Antibody Fv design against a hemerythrin family protein

The target was a hemerythrin family protein from Nitrospirota: MAFMIWNNNFKVNIKEIDLQHKKLFDMVNDMHDAMKTGTADEILKPILENMLLYCNTHFATEEKYMILYNYPDFIAHKWAHDNLTTKTKQLYEKLKSGETVLSFDLMNFLKDWLNNHILNVDKKMGSFINSKISFL

The starting Fv, numbered sequentially along each chain: VH: QVQLQESGGGLVQPRGSLKLSCAASGFTFSYREMNWVRQAPGKGLEWVARIRTKLKNYATYYADSVRDRFTISRDDSQSMLYLQMNNLKTEDTGIYYCVRSQEIGGFDYWGQGTTLTVSS VL: DIQLTQSPSSLAVSAGEKVTMNCKSSQNLFDDYYDGNVLAWYRQKPGQSPKLLIYWADIRYSGVPDRFTGSGSGTDFTLTISSVQAEDLAVYYCKQDYSGFTFGGGTKLEIK

Predicted structure:
Amino acid sequence: MAFMIWNNNFKVNIKEIDLQHKKLFDMVNDMHDAMKTGTADEILKPILENMLLYCNTHFATEEKYMILYNYPDFIAHKWAHDNLTTKTKQLYEKLKSGETVLSFDLMNFLKDWLNNHILNVDKKMGSFINSKISFL
Amino acid sequence: QVQLQESGGGLVQPRGSLKLSCAASGFTFSYREMNWVRQAPGKGLEWVARIRTKLKNYATYYADSVRDRFTISRDDSQSMLYLQMNNLKTEDTGIYYCVRSQEIGGFDYWGQGTTLTVSS
Amino acid sequence: DIQLTQSPSSLAVSAGEKVTMNCKSSQNLFDDYYDGNVLAWYRQKPGQSPKLLIYWADIRYSGVPDRFTGSGSGTDFTLTISSVQAEDLAVYYCKQDYSGFTFGGGTKLEIK
């Protein structure tokens, strides 16, 4: 069974965002599967970096939609994005230097963060934006 | 700035061989799936080959028209994509584009192309 | 295996006019997991490389003007240019990514 399992409760109902969320699920699952099979850390670290870079691409897409539709909670939502970006950048630098090692605790943190962010933060944004599209 | 620069095209006789190169810059080459697409003179586009990333074991895929004659490869340390073409035929004549895939699909960057002419 | 048929093969319009061109697939392009149709549109201006316009049938690629709209589902897809400009003189190709990669034959757009 996959580490992250997509279901319709995760739909934000903005097509570009839903596609990117599914891609993020796939990337997390690929990383987790590689860790389970004992893939060497020098191979896993670039894979983690690519996943974190895609998170930033995805956050930029969400922020684009929030700006386009004048989403009132933009600052708070962006703060959540920036906070994760800062934490994961710091963690990645520690992994690169050898100060810490890859762990399943990291994967559980990313899974829990992504699940909670989509279900509690992104869906609120999606509801607002879709209400604006309805009146047009 | 993303750039893809093809080289190595030229005039070759039928059943000859040629190797195309593509130098990539402005993005992390090793994280992207890469393709070759060709266009015969005055004709449409034809996908030729695809190579995946290291996570996907550099898996390769080919159009039926080139299978067993062409080999796509990559060198992630030098950010280079290659197409080795063997047993060339006149119908292989055209412009060959180095092409990057977007993570969620679509060919989002294309080089300017290099021209292969197969003529006796 | 999947064939894409584009129509018309060519057309000529005046600047400012609306243009519609079609792409028909021999198979359904809907992906159940991603909940969308895996079809893209490319523009190739004379003497230039193709450029991505639309992916997933209706998502505009970054920097593509609002006048370009993709639509359709299943086997029938449409690219619409709401007000054609002189720079839109090009050949337009659809491409499916559902199973392998197949391009349509192209629609040539000329500006009168």

All structures and binding outcomes here were predicted from modelled complexes rather than measured.

Step 1. Heavy Ile104 to Phe (CDR-H3) came with light Tyr34 to Arg (CDR-L1). Ile104 had packed against target Lys23, while Tyr34 lay on target Leu19 and Lys22 and hydrogen-bonded to Lys22 and Asp26. With these mutations, the binder was predicted to bind far less avidly. No reliable pose emerged. Phenylalanine may have been too bulky, or arginine unwelcome beside a lysine.

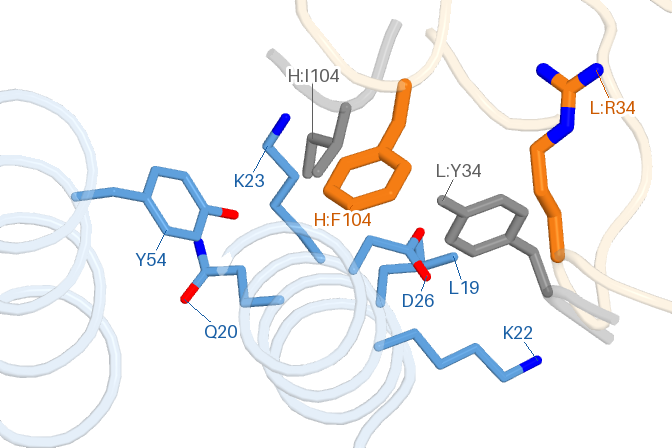
Heavy Ile104 to Phe and light Tyr34 to Arg near target Leu19, Lys22, Lys23 and Asp26, with old side chains gray, new ones orange and target residues blue. Only one of the repeated predictions is pictured each time, with dashes for its possible hydrogen bonds; the description keeps to bonds found in a majority of the models.

Step 2. Light Tyr55 to Met (framework) and light Ile59 to Leu (CDR-L2) replaced a hydrogen bond donor to target Glu16 and a side chain resting on Lys15 and Glu16. Engineered into the incumbent, they roughly preserved predicted binding and were not kept. Met55 made no lasting contact and Leu59 touched only Glu16, suggesting that the lost contacts mattered little.

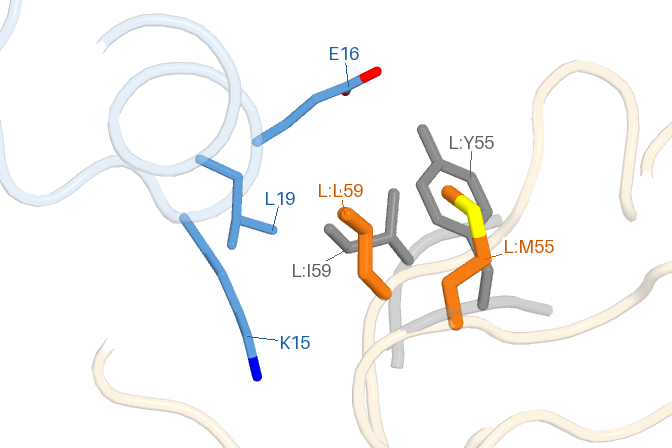
Light Tyr55 to Met and Ile59 to Leu near target Lys15 and Glu16.

Step 3. Light Tyr33 to Leu (CDR-L1) removed a ring that packed on target Lys22 and hydrogen-bonded to Asp26. It left the modelled hold looser than the incumbent's. Only the bond from the residue's backbone to Lys22 survived, so leucine probably lacked the reach and flat face this surface needed.

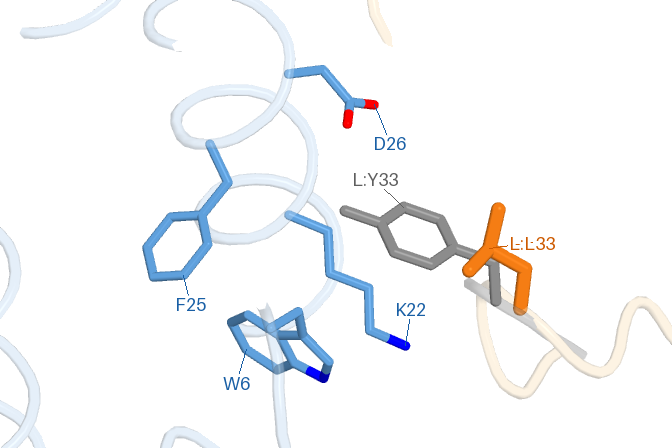
Light Tyr33 to Leu near target Trp6, Lys22 and Asp26.

Step 4. Heavy Tyr31 to Arg (CDR-H1) came with light Asp35 to Phe (CDR-L1). Tyr31 had packed on target Pro46, Asn50 and Leu53, hydrogen-bonding to Glu49 and the Pro46 backbone; Asp35 had formed a salt bridge with target Lys11. The variant's predicted affinity was far below the incumbent's. The complex could not be modelled with confidence, and losing either the ring or the charge pair could have been responsible.

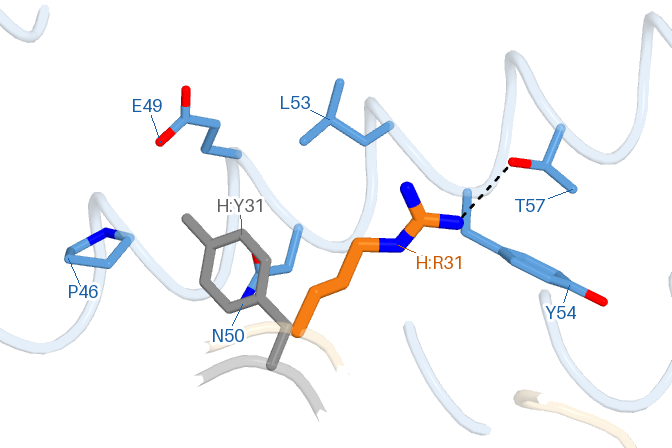
Heavy Tyr31 to Arg near target Pro46, Glu49, Asn50 and Leu53.

Step 5. Heavy Gln102 to Lys (CDR-H3) and light Phe30 to Leu (CDR-L1) changed two residues without steady target contacts. Afterwards, the binder was expected to bind tighter, and it became the incumbent. Neither new residue settled against the target, but light Tyr33 gained a hydrogen bond to the backbone of target Lys22. A shift in loop shape was possible, though the contacts did not establish a cause.

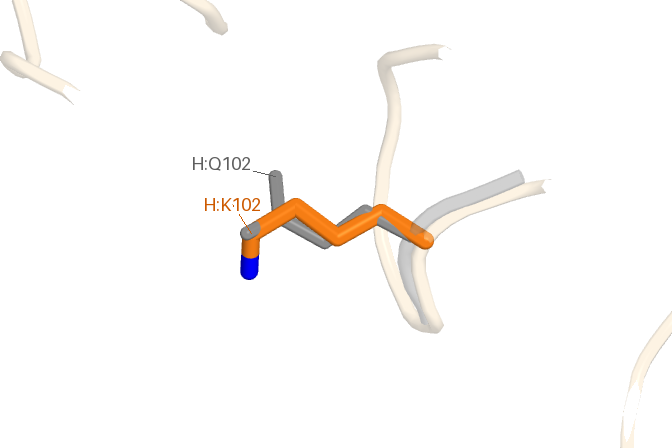
Heavy Gln102 to Lys, with no target residue near enough to draw.

Step 6. Heavy Tyr31 to Leu and light Asp35 to Leu replaced the ring spanning target Pro46, Glu49, Asn50 and Leu53 and the partner of target Lys11. In the model, they strongly disfavored complex formation. Leu31 reached only Asn50, and Leu35 merely grazed target Asn8 and Lys22. Reduced packing and the missing salt bridge may both have contributed.

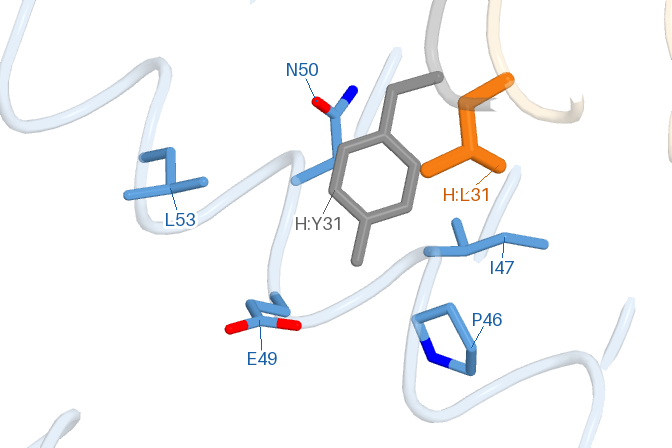
Heavy Tyr31 to Leu near target Pro46, Asn50 and Leu53.

Step 7. Light Tyr33 to Phe and light Asp35 to Ser removed the hydroxyl bonded to target Asp26 and the charge paired with Lys11. With both, the binder was predicted to bind less avidly than the incumbent. Phe33 still packed on target Lys22 and Asp26, and Ser35 hydrogen-bonded to Lys22. That new bond apparently could not make up for the polar contacts lost.

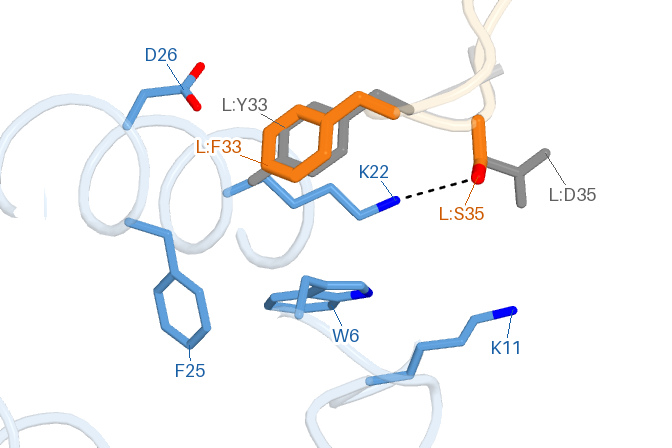
Light Tyr33 to Phe and Asp35 to Ser near target Lys11, Lys22 and Asp26.

Step 8. Heavy Tyr31 to Trp enlarged the ring on the target's Pro46 to Leu53 patch, while light Gly36 to Tyr (CDR-L1) added a side chain where glycine had brushed target Lys15. Together they greatly loosened predicted binding. Trp31 lost Pro46 and both hydrogen bonds, while Tyr36 packed on target Lys15, Asp18 and Leu19 and bonded to Asp18. Heavy Ile104 also lost its contact with target Gln20, and light Tyr33 its bond to the Lys22 backbone, so the added bulk may have displaced the binder.

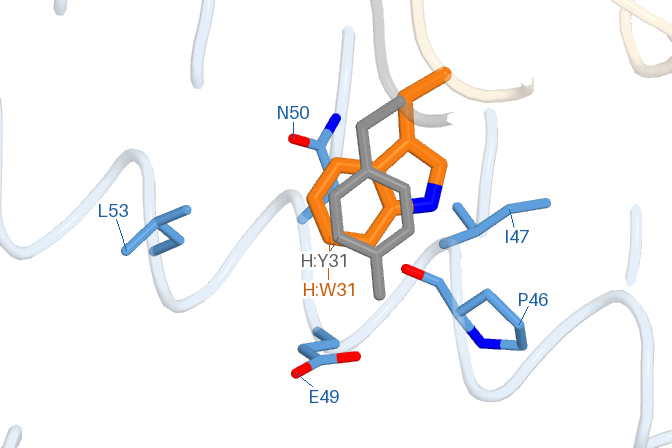
Heavy Tyr31 to Trp near target Pro46, Glu49, Asn50 and Leu53.

Step 9. Heavy Tyr31 to Phe removed the hydroxyl bonded to target Pro46 and Glu49, and heavy Leu55 to Phe (CDR-H2) enlarged a residue lying on target Asp30 and Ile47. They left the modelled hold tighter, giving a new incumbent. Phe31 kept all the tyrosine's packing without its hydrogen bonds, and Phe55 additionally reached target Ala34, although heavy Lys54 lost touch with target Ile43. Broader nonpolar contact plausibly helped, but neither mutation was tested alone.

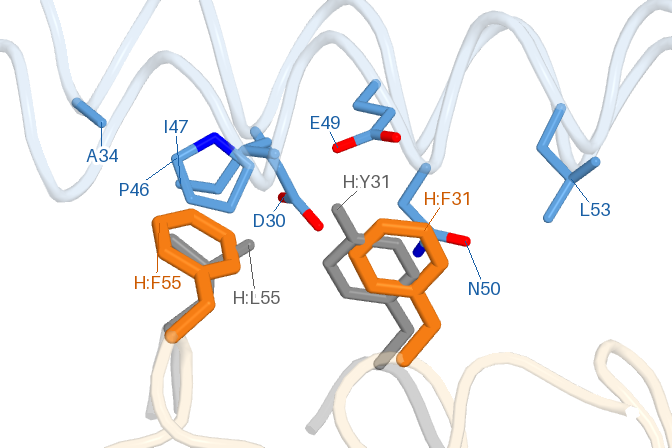
Heavy Tyr31 to Phe and Leu55 to Phe near target Asp30, Ala34, Pro46, Ile47 and Leu53.

Step 10. Heavy Phe31 to Val and light Tyr33 to Ala shrank the rings on the target's Pro46 to Leu53 patch and on its Lys22 and Asp26. Computed affinity was far lower than the incumbent's. Val31 touched Pro46, Ile47 and Asn50 but missed Glu49 and Leu53, and Ala33 kept only its backbone bond to Lys22. Both were probably too short.

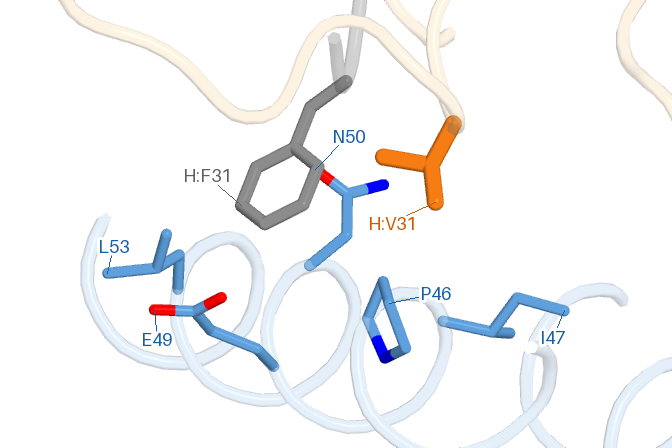
Heavy Phe31 to Val near target Pro46, Ile47, Asn50 and Leu53.

Step 11. Heavy Ile104 to Ser and light Ile59 to Arg replaced isoleucines that packed, respectively, on target Leu19, Gln20 and Lys23 and on Lys15 and Glu16. Afterwards, the binder was expected to bind much more loosely. No dependable pose was found. Serine may have left a gap, or arginine may have been repelled by Lys15.

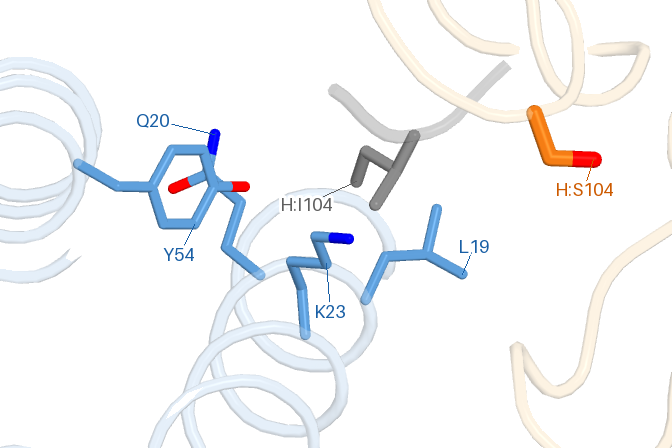
Heavy Ile104 to Ser laid onto the earlier design's pose, near target Leu19, Gln20 and Lys23.

Step 12. Heavy Ile104 to Ala shortened the side chain on target Leu19, Gln20 and Lys23, and light Tyr33 to Gln replaced the ring on Lys22 and Asp26. The pair was predicted to strongly disfavor complex formation. Ala104 retained only Leu19 and Gln33 scarcely reached Lys22 and Asp26, likely leaving this helix poorly covered.

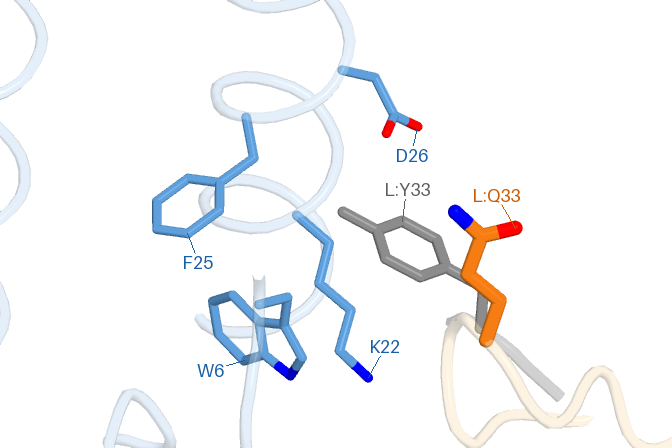
Light Tyr33 to Gln near target Trp6, Lys22 and Asp26.

Step 13. Heavy Phe31 to Lys put a charge on the target's Pro46 to Leu53 patch, and heavy Glu103 to Ile (CDR-H3) took one from a residue resting on target Tyr54. With these, the binder was predicted to bind far less avidly. Lys31 formed a salt bridge with Glu49 but lost Pro46 and Leu53, while Ile103 packed on target Lys23 and Tyr54. The bridge seemed a poor substitute for a ring, though removing the acid may also have hurt.

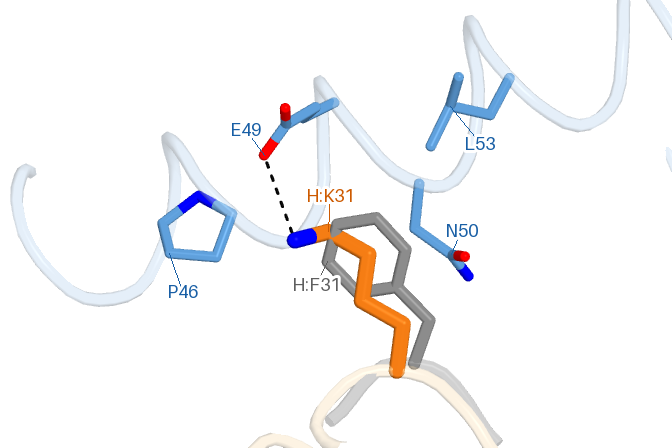
Heavy Phe31 to Lys near target Pro46, Glu49, Asn50 and Leu53.

Step 14. Heavy Gly105 to Glu (CDR-H3) changed a residue with no persistent target contact. Engineered into the incumbent, it tightened predicted binding and was carried forward. Glu105 made no steady contact either, but heavy Glu103 now packed on target Lys23. The mutation may have reshaped the loop or complemented the lysine-rich helix from a distance.

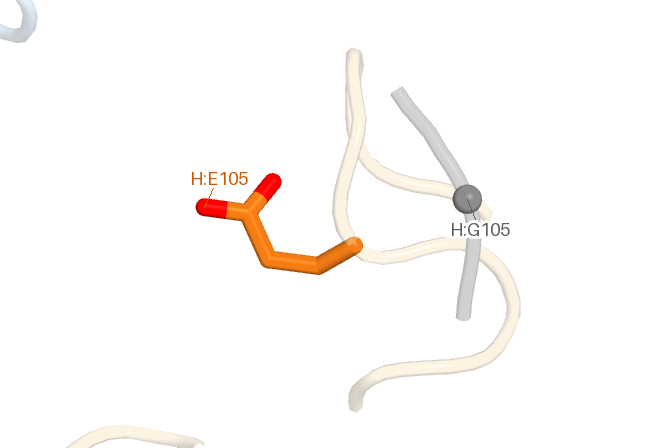
Heavy Gly105 to Glu, with no target residue near enough to draw.

Step 15. Heavy Phe31 to Leu replaced the ring on the target's Pro46 to Leu53 patch, and light Tyr55 to Phe removed the hydroxyl bonded to target Glu16. They left the modelled hold looser than the incumbent's. Leu31 again touched only Asn50, and Phe55 just skimmed Glu16. Since the Glu16 bond had seemed dispensable in step 2, the lost ring was the likelier cause.

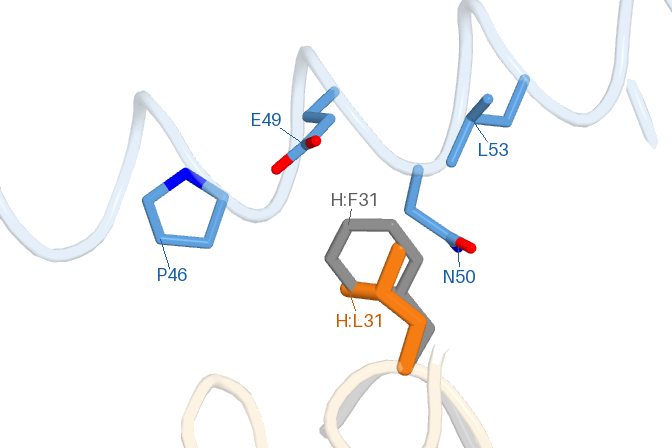
Heavy Phe31 to Leu near target Pro46, Glu49, Asn50 and Leu53.

The best design came from step 14, with a confidently modelled interface and far better predicted binding than the start. It carried heavy Tyr31 to Phe, Leu55 to Phe, Gln102 to Lys and Gly105 to Glu, plus light Phe30 to Leu: VH: QVQLQESGGGLVQPRGSLKLSCAASGFTFSFREMNWVRQAPGKGLEWVARIRTKFKNYATYYADSVRDRFTISRDDSQSMLYLQMNNLKTEDTGIYYCVRSKEIEGFDYWGQGTTLTVSS VL: DIQLTQSPSSLAVSAGEKVTMNCKSSQNLLDDYYDGNVLAWYRQKPGQSPKLLIYWADIRYSGVPDRFTGSGSGTDFTLTISSVQAEDLAVYYCKQDYSGFTFGGGTKLEIK

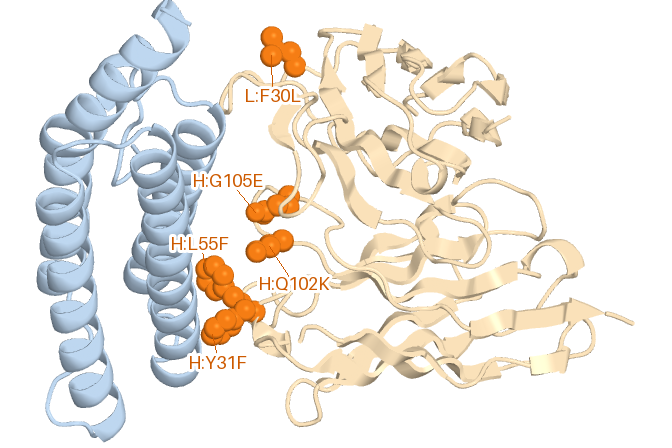
The final complex, with the target pale blue, the binder pale orange and side chains that differ from the start as orange spheres.

For this target, the predictions favored medium-sized rings lying across the helices: phenylalanines at heavy 31 (on target Pro46, Glu49, Asn50 and Leu53) and heavy 55 (on Asp30, Ala34 and Ile47), and tyrosines at light 33 and 34 (around Lys22 and Asp26). They also favored keeping heavy Ile104 against target Leu19, Gln20 and Lys23, keeping light Asp35 paired with Lys11, and placing glutamate at heavy 105. Light Trp56 and the salt bridges from heavy Lys56 to target Asp30 and light Asp58 to target Lys15 persisted but were never varied. Light 55 and 59 tolerated methionine and leucine.

The predictions argued against aliphatic, positively charged or oversized residues at heavy 31, shrinking or enlarging heavy 104, bulk at light 36, and arginine at light 34 or 59. Those warnings all rested on paired mutations, so the firmest was against losing light Tyr33, where a single substitution was enough to weaken predicted binding.